Designing an antibody Fv against a DUF4102 domain-containing protein

How does an antibody hold a surface that is part greasy, part charged and part bare backbone? That is the problem at this site on a DUF4102 domain-containing protein from Gammaproteobacteria. A long loop runs between helical stretches, mixing hydrophobic and polar groups, and any polar group we bury gives up water and needs a new partner.

Here is the target: MSVLSIKQQKVAVAIQAAGYFGIPELKNPRYLACFKDGRKAHLKAALANQIADPKAIPLYSHHQTRQSLFEKGWRSVTELDRLRARARHSQPPLLQPQKKEVHHA

Here is our starting Fv: VH: EVQLLESGGDLIQPGGSLRLSCAASGVLVQFQAMSWVRQAPGKGLEWVSIIYITGETYYADSVKGRFTISRDNSKNTLYLQMHSLRAEDTAVYYCARVIATGAMDVWGKGTTVTVSS VL: DIVMTQSPSFLSASVGDRVTITCRASQGINSYLAWYQQKPGKAPKLLIQAASTLQSGVPSRFSGSGSGTEFTLTISSLQPEDFATYYCQQALRPSATFGQGTKVEIK

Backbone model:
């Protein structure tokens, strides 16, 4: 039985994120943090009704690798991500039909 | 729409202190790199200072040690605190948003600082 | 510091002319260069970022080219509203620097 330290837990999360997004640099937790900052910046802009203009990605850091990962995080935000963020900041939408999960063989 | 509005420019004597403000709307200052750029009467543009999203700051040599860039995220406002003002600091001061390429894509209208006896 | 040198400092041209402004960096800046237009009494307006990327709302007669140390801004057919001062800016950073400016006058 293995009890992971806080460092080991952060590394494990970083490895999972690198696989999920297909970005090997995310295995480093410090680079994952830059990527997450990029996602957060994009979502905050969407909540302020700013258009996510690809020509106006924010400057984050003088360090080129950190800036690159911030930009990748910013670009990884999908329309579904934006819709989810808006729903959390506004009154819940009126009742919507629930789709039943259907499994096919 | 992103808008920036500077204020706090004044007529002041040499050696004086002044704080400029840049109020932002349509954007959260916390998630922008922001810069001050000044322009002396009849002269070109001179970069003054930058604050990155990370909070790192950089200054032009001509103002280093006398000026401090900062932000108050709760007021969504950028500041330039100026001390030991000199005649050569006389200028229109602009705040600007800095994007990933290092370009400044949104500028305020400017605020005028005049340092004179 | 990276010194940015513009040429010419002053330019007089007729409506319809093709205008070229040159900017030279004292050391390589890749494509980290921006161009601005400034009219009297107004804040600068970004025209071009990253040497060649035109900003939204900027007329297509404006274009930028270059990399390394040599850059150009071209106005393909000068219009009366293009009477302004133009600045290049190195954006490699953290200490941004601007060229001295090019004043364009319409004959």
């Amino acid at each position: 039985m293995s009890v992971l330290s806080i460092k080991q837990q952060k590394v494990a999360v970083a490895i999972q994120a690198a696989g999920y997004f297909g970005i090997p640099e995310l295995k480093n937790p410090r680079y994952l943090a830059c990527f997450k900052d990029g996602r957060k910046a994009h979502l905050k802009a969407a909540l302020a009704n700013q258009i996510a203009d690809p020509k106006a990605i924010p400057l984050y850091s003088h360090h080129q690798t950190r800036q690159s990962l911030f930009e990748k995080g910013w670009r990884s935000v999908t329309e579904l991500d934006r819709l989810r963020a808006r729903a959390r900041h506004s009154q819940p939408p009126l009742l919507q039909p629930q789709k039943k999960e259907v499994h096919h063989a | 729409e992103v808008q920036l509005l500077e204020s706090g420019g004044d007529l002041i004597q040499p050696g004086g202190s002044l704080r400029l403000s840049c109020a932002a709307s349509g954007v959260l200052v916390q998630f922008q790199a922001m810069s001050w750029v000044r322009q002396a009467p009849g002269k070109g543009l001179e970069w003054v200072s930058i604050i990155y999203i990370t909070g790192e700051t950089y200054y032009a040599d001509s103002v280093k040690g006398r000026f401090t860039i900062s932000r108050d995220n709760s007021k969504n406002t950028l500041y330039l605190q100026m001390h030991s003002l000199r005649a050569e600091d006389t200028a229109v001061y602009y705040c600007a948003r800095v994007i990933a390429t290092g370009a400044m894509d949104v500028w305020g209208k400017g605020t005028t600082v005049t340092v004179s006896s | 510091d990276i010194v940015m040198t513009q040429s010419p400092s002053f330019l007089s041209a007729s409506v319809g002319d093709r205008v070229t402004i040159t900017c030279r960096a004292s050391q390589g800046i890749n494509s980290y260069l921006a161009w601005y237009q400034q009219k009297p009494g107004k804040a600068p307006k970004l025209l071009i970022q990253a040497a060649s990327t035109l900003q939204s709302g900027v007329p297509s007669r404006f274009s930028g080219s270059g990399s390394g140390t040599e850059f150009t801004l071209t106005i393909s057919s000068l219009q009366p509203e293009d009477f302004a001062t133009y600045y290049c800016q190195q954006a490699l950073r953290p200490s941004a620097t601007f060229g001295q400016g090019t004043k364009v006058e319409i004959k």

Every structure here, and every effect on binding, is predicted by computer rather than measured. Numbering is sequential along each chain. Binder residues carry VH or VL, and all others belong to the target. A script picks the swaps, and each trial is made on the running best and compared with it.

1. We begin with VL Q49Y, at a framework glutamine that hydrogen-bonds to the backbone of target K55. The variant is a poorer predicted binder. Tyrosine only grazes target D53, and the contacts of VL T53 and VL L54 with K55 disappear, as does that of VH V27 with Q50. The glutamine probably holds this edge of the loop in place.

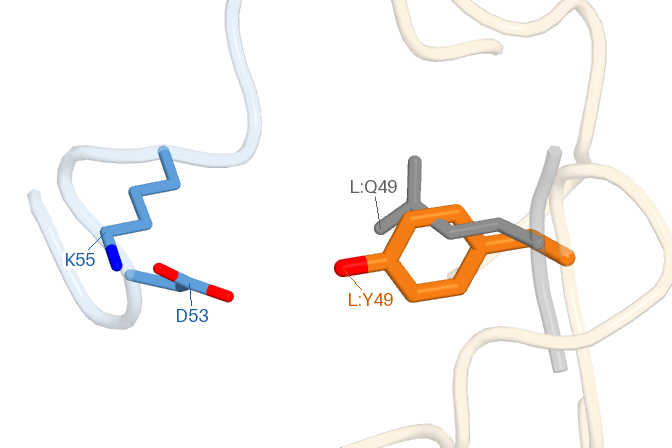
VL Q49Y beside target D53 and K55, with the old side chain gray, the new one orange and target residues blue. The close-ups each come from a single predicted structure, whose polar contacts are dashed; the description keeps to bonds found in a majority of the models.

2. VH A100M changes a CDR-H3 alanine that rests against target I57 and shares a backbone hydrogen bond with it. We get a far poorer predicted binder, with no reliable bound arrangement. Where two backbones come so close, there may be too little room for methionine.

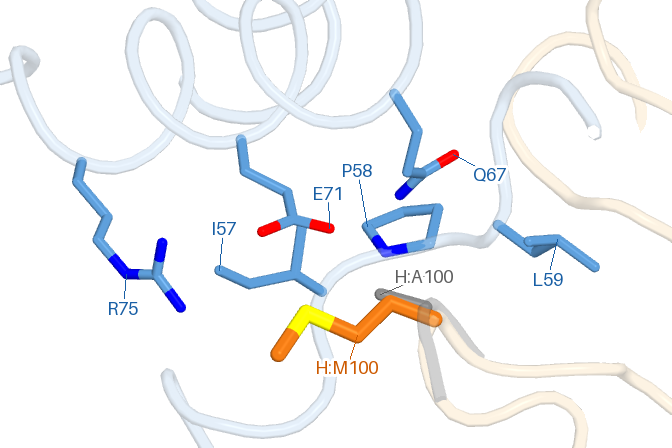
VH A100M among target I57, P58, L59, Q67 and E71.

3. Next is VH V27T, in CDR-H1, where valine leans on target Q50. Predicted binding is about the same, and we keep the valine. Threonine barely reaches Q50, which suggests that this packing contributes little.

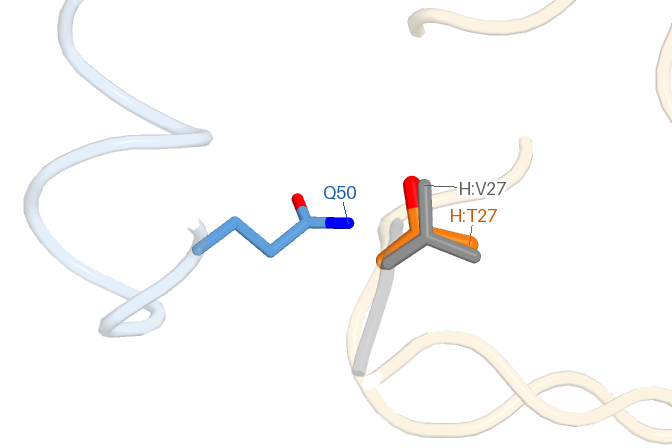
VH V27T next to target Q50.

4. In CDR-H2, VH T54W replaces a threonine lying against target Y60. The result is a far poorer predicted binder. It has no dependable pose to inspect, but the indole is plausibly too bulky for the space beside Y60.

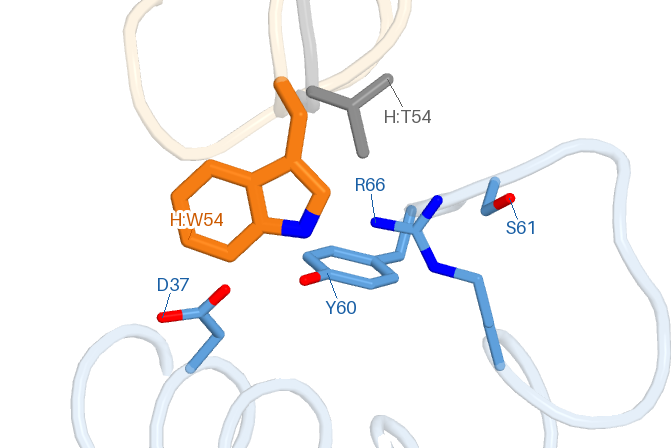
VH T54W, overlaid on the earlier pose, near target Y60, S61 and R66.

5. Now we combine VH R97P + VH A100F + VL Q49E + VL P94N. The arginine skims target Q50 and A56, the alanine and glutamine bond to the backbones of I57 and K55, and the proline meets H62. This is a far poorer predicted binder, without a convincing pose. Phenylalanine may crowd the loop, as we suspect methionine does, but the swaps cannot be separated.

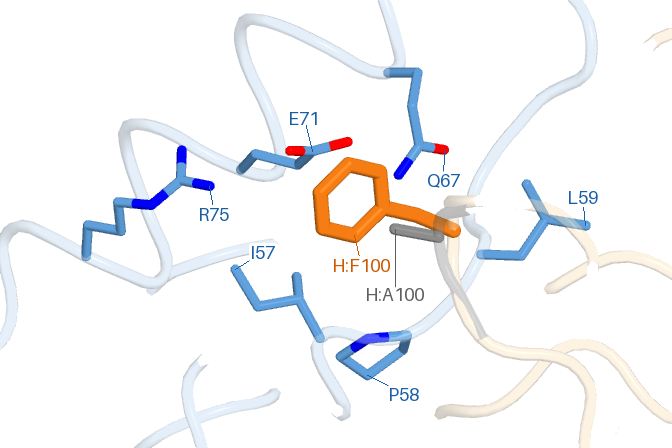
VH A100F, overlaid on the earlier pose, near target I57, L59 and E71.

6. Consider VH Y52N + VH I53V + VH A100L + VL L54D. The tyrosine spans target L59 through H62, the isoleucine touches Y60 and F70, and the alanine and leucine make backbone bonds to I57 and K55. The combination gives a far poorer predicted binder that cannot be placed reliably. Lost packing in CDR-H2 and added bulk in CDR-H3 could both contribute.

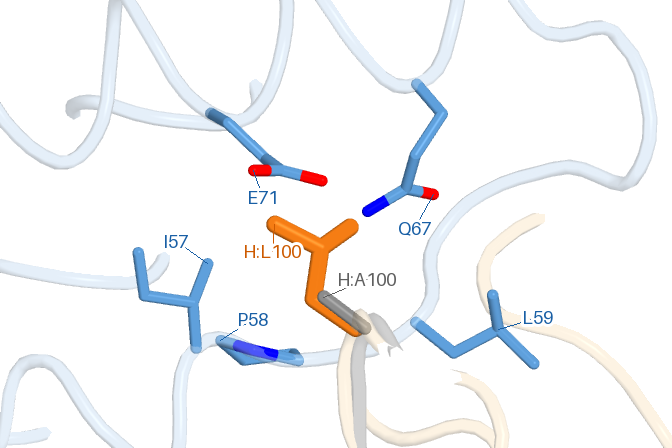
VH A100L, overlaid on the earlier pose, near target I57, P58 and L59.

7. VL Q49E, now alone, turns the amide bonded to target K55's backbone into an acid. It makes a poorer predicted binder. Glutamate finds no lasting contact, and the same additional contacts vanish as with tyrosine. Since the shape hardly changes, the likely issue is chemical: glutamine can donate a hydrogen bond to a backbone carbonyl, and charged glutamate cannot.

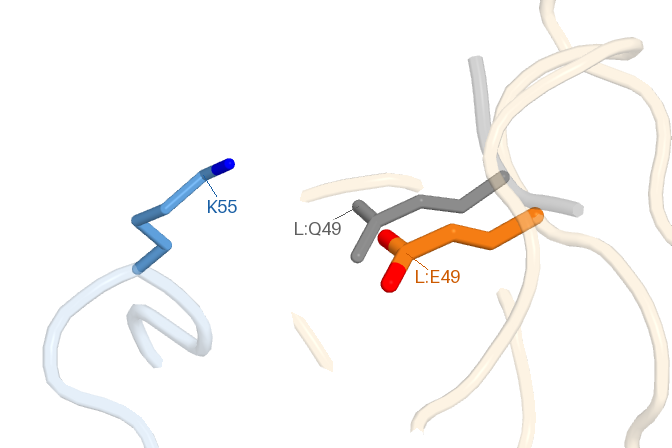
VL Q49E beside target K55.

8. With VH Y52W, we enlarge the aromatic side chain lying along target L59, Y60, S61 and H62. The design is a far poorer predicted binder, and no trustworthy pose emerges. Being aromatic is apparently insufficient here; tyrosine's size or its hydroxyl may matter.

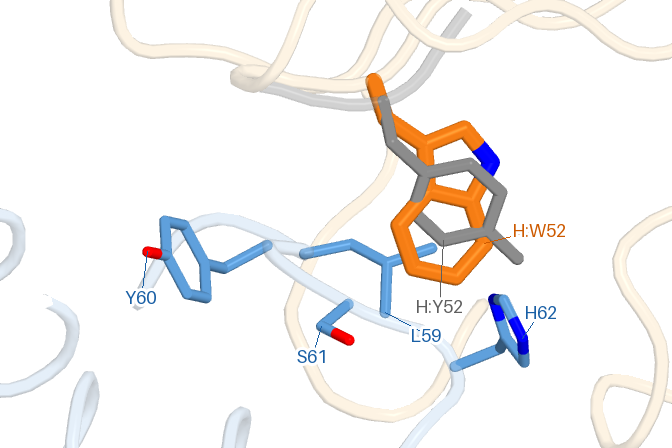
VH Y52W along target L59, Y60, S61 and H62.

9. This trial is VH L28N + VH A33K + VH A100P + VL L92I. The VH residues touch target K44, L59 and I57 respectively, while the VL leucine has no regular partner. We obtain a far poorer predicted binder with no settled pose. Lysine may fit badly against L59, and proline lacks a backbone NH to offer I57, though neither idea is tested alone.

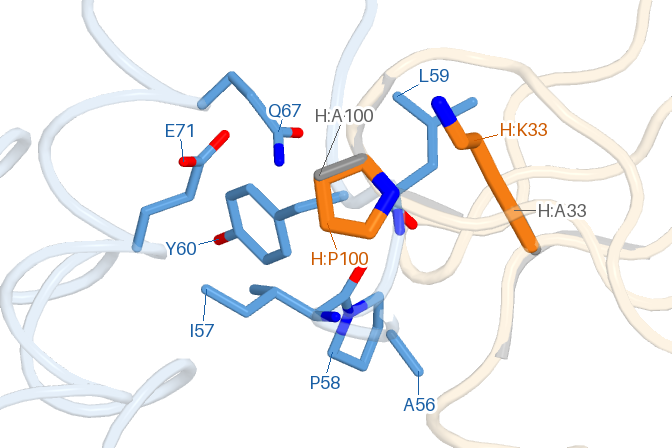
VH A100P + VH A33K, overlaid on the earlier pose, near target I57, L59 and Y60.

10. VH A33S adds a hydroxyl to the CDR-H1 alanine that touches target L59. This is a better predicted binder and becomes the running best. Serine keeps the packing and adds a hydrogen bond to L59's backbone, probably satisfying a polar group at little cost in space. That seems to outweigh the lost packing of VH V27 on Q50 and VL P94 on H62.

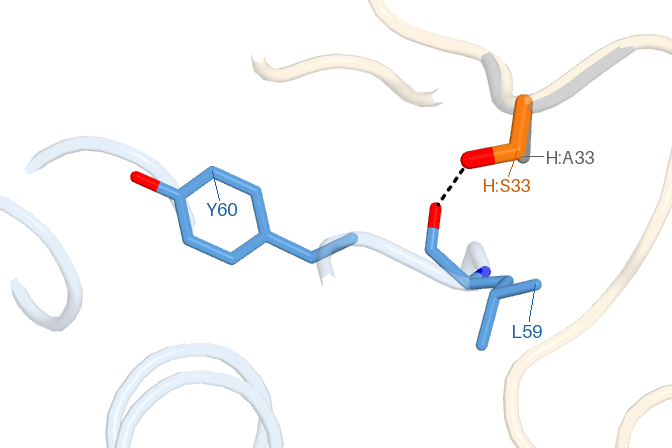
VH A33S near target L59 and Y60, with the old binder overlaid on the new pose.

11. With that serine in place, VL P94A removes a CDR-L3 proline that now only brushes target H62. The variant is neither a better nor a poorer predicted binder, so the running best stands. Alanine makes no persistent contact, and the ring appears dispensable.

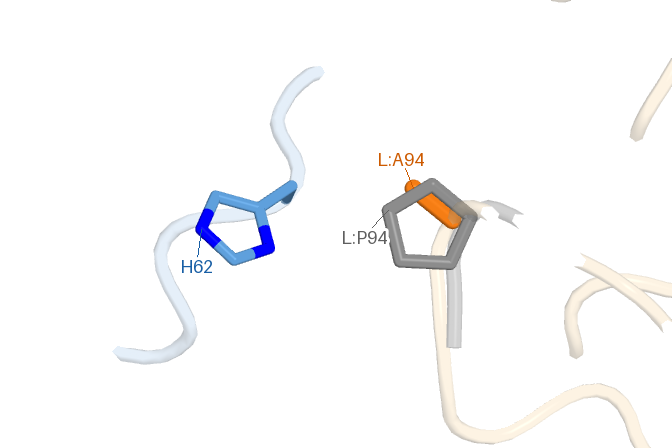
VL P94A beside target H62.

12. Now take VH Y58E + VH V98N + VL T53S + VL P94A. The tyrosine packs against and hydrogen-bonds to target H62, the valine pairs backbones with L59, the threonine rests on K55, and the proline brushes H62. Together they yield a better predicted binder, and all four swaps carry forward. Asparagine preserves the bond and packing at L59, glutamate has no steady partner, and serine and alanine touch only lightly. Elsewhere, VH Y52 loses its packing on Y60 and gains a hydrogen bond to H62, VH E56 forms a salt bridge with R66, and VL Y32 meets Q64. The benefit may come from this resettling of the interface, but no single swap can claim it.

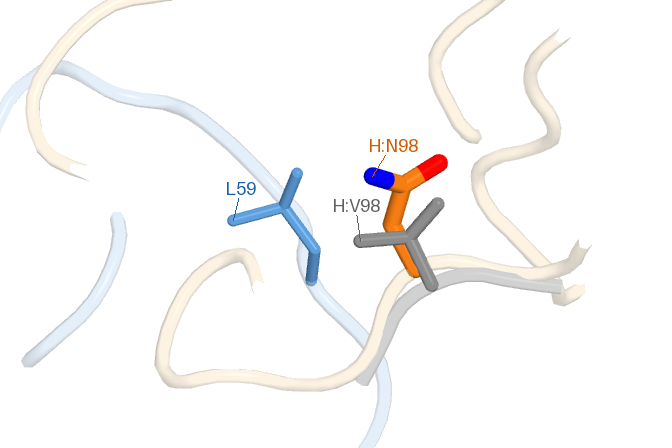
VH V98N against target L59.

13. We move to VH G26N + VH F31W + VH Y52G + VH I53V. The glycine grazes target Q50, the phenylalanine covers helical K40, A41 and K44, the tyrosine holds L59, S61 and H62, and the isoleucine meets Y60 and F70. The outcome is a far poorer predicted binder, lacking a credible pose. Removing the tyrosine's entire side chain is one plausible cause among several.

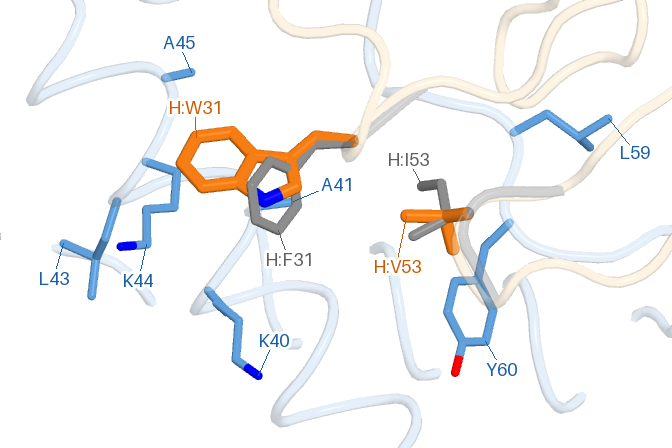
VH F31W + VH I53V, overlaid on the earlier pose, near target K40, A41, K44 and Y60.

14. In VH G26A + VH V27L + VH A100P + VL S53L, the glycine and valine lightly touch target Q50 and the serine K55, while the alanine bonds to I57 and packs against I57 and E71. This makes a far poorer predicted binder. Proline sits against I57, P58 and L59 without the backbone bond. VH N98 also loses its bond to L59, and VH I99 leaves A56. Proline's missing NH may undo the backbone pairing, although the other swaps could contribute.

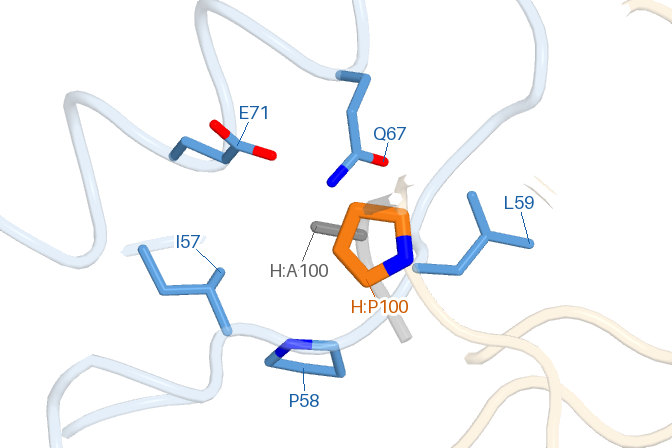
VH A100P among target I57, P58, L59 and E71.

15. Next comes VH F31I + VH Y52R + VH I99V + VL A94V. The old residues contact, in order, the target's K40 helix, the stretch around S61, A56 and, faintly, H62. The variant is a poorer predicted binder. Isoleucine covers A41, K44 and A45, and the valines pack against A56 and H62. Arginine, however, only skims the loop, and the salt bridge from VH E56 to R66 is gone. Those losses probably outweigh the new packing.

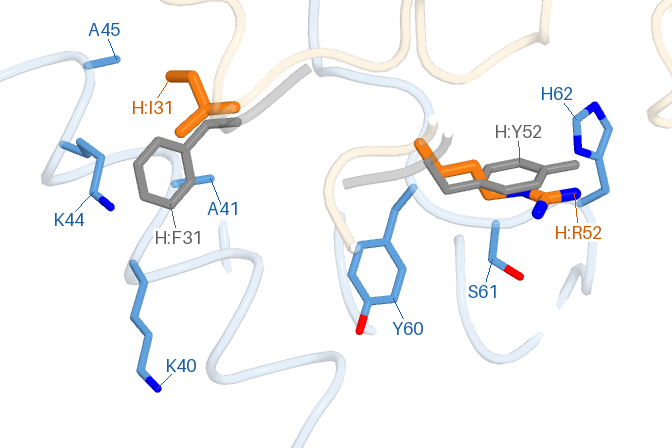
VH F31I + VH Y52R near target A41, K44, A45, S61 and H62.

16. What about VH V27G + VH L28K + VH I53L + VL L92P? The valine grazes target Q50, the VH leucine packs against K44 and bonds through its backbone to Q50, the isoleucine touches Y60 and F70, and the VL leucine brushes H62 and Q64. We get a far poorer predicted binder. Lysine holds Q50 but leaves K44, perhaps through charge repulsion, and the new leucine keeps only F70. VH F31 loses K40 and A41, and VH Y52 its bond to H62, suggesting a wider loosening.

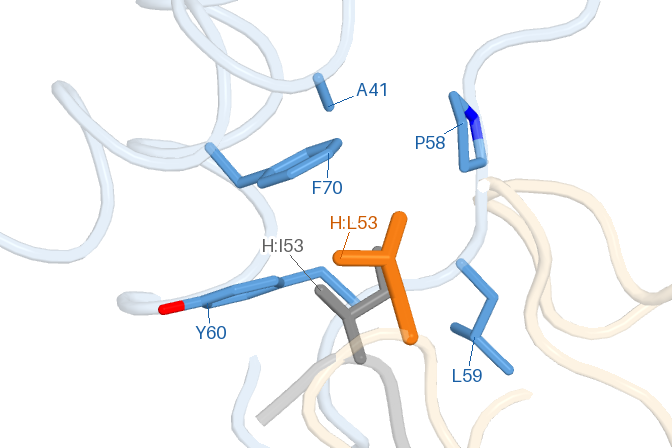
VH I53L near target L59, Y60 and F70.

17. Here we try VH G26L + VH L28F + VH Y52T + VH G102V. The glycines just reach target Q50 and L59, the leucine contacts K44 and Q50, and the tyrosine holds L59, S61 and H62. The design is a far poorer predicted binder whose pose is uncertain. Threonine may be too short to replace the ring, or the larger residues may crowd the interface; we have no contacts to decide.

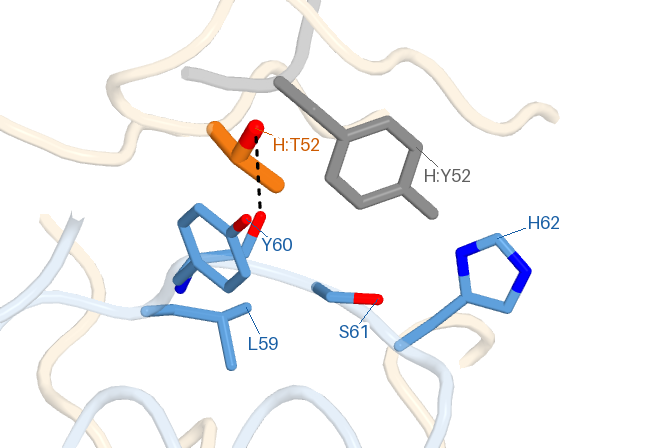
VH Y52T along target L59, Y60, S61 and H62.

18. VH E56S + VH I99L + VH A100V + VL Y32N alters the partners of target R66, A56, I57 and Q64 respectively. It gives a far poorer predicted binder with no reliable placement. Serine cannot form the salt bridge, and even valine may be too large beside I57, though the causes remain entangled.

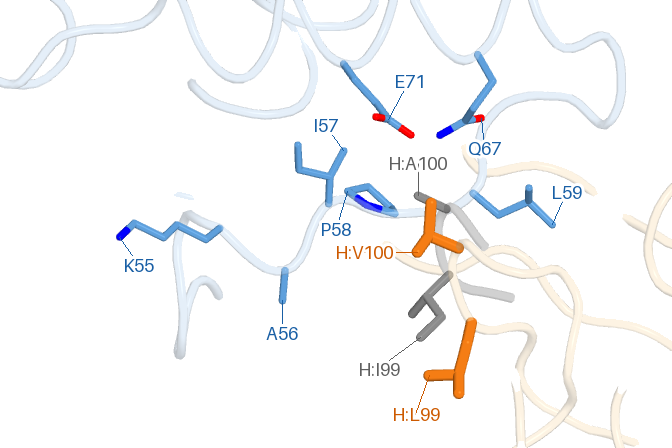
VH A100V + VH I99L near target A56, I57 and E71.

The best design overall comes from trial 12 and carries VH A33S + VH Y58E + VH V98N + VL T53S + VL P94A. It is a far better predicted binder than the start, although confidence in its modelled interface is only moderate.

Its sequence is: VH: EVQLLESGGDLIQPGGSLRLSCAASGVLVQFQSMSWVRQAPGKGLEWVSIIYITGETEYADSVKGRFTISRDNSKNTLYLQMHSLRAEDTAVYYCARNIATGAMDVWGKGTTVTVSS VL: DIVMTQSPSFLSASVGDRVTITCRASQGINSYLAWYQQKPGKAPKLLIQAASSLQSGVPSRFSGSGSGTEFTLTISSLQPEDFATYYCQQALRASATFGQGTKVEIK

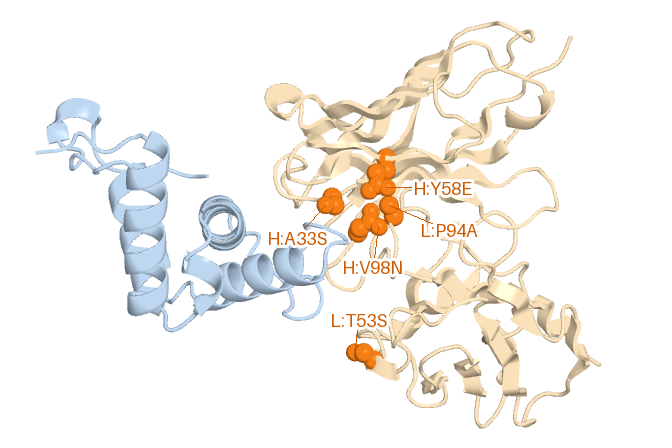
The final complex, with the target pale blue, the binder pale orange and side chains that differ from the start as orange spheres.

So what does this target want? The predictions favor a binder that hydrogen-bonds along its loop backbone: VH A100 and VH N98 pair their main chains with target I57 and L59, the small hydroxyl of VH S33 adds a bond at L59, and the amide of VL Q49 reaches K55. Around that core, they favor tyrosine at VH 52, compact packing from VH I53 and VH T54 at target Y60, and hydrophobic VH L28 and VH F31 against the helix. The best model also sets acidic VH E56 opposite target R66.

VH 27 and VL 94 tolerate the modest swaps tried alone there. The predictions argue against bulk at VH 100, tryptophan at VH 52 or VH 54, and tyrosine or glutamate at VL 49. Proline at VH 100 also looks unfavorable, though we see it only in combinations.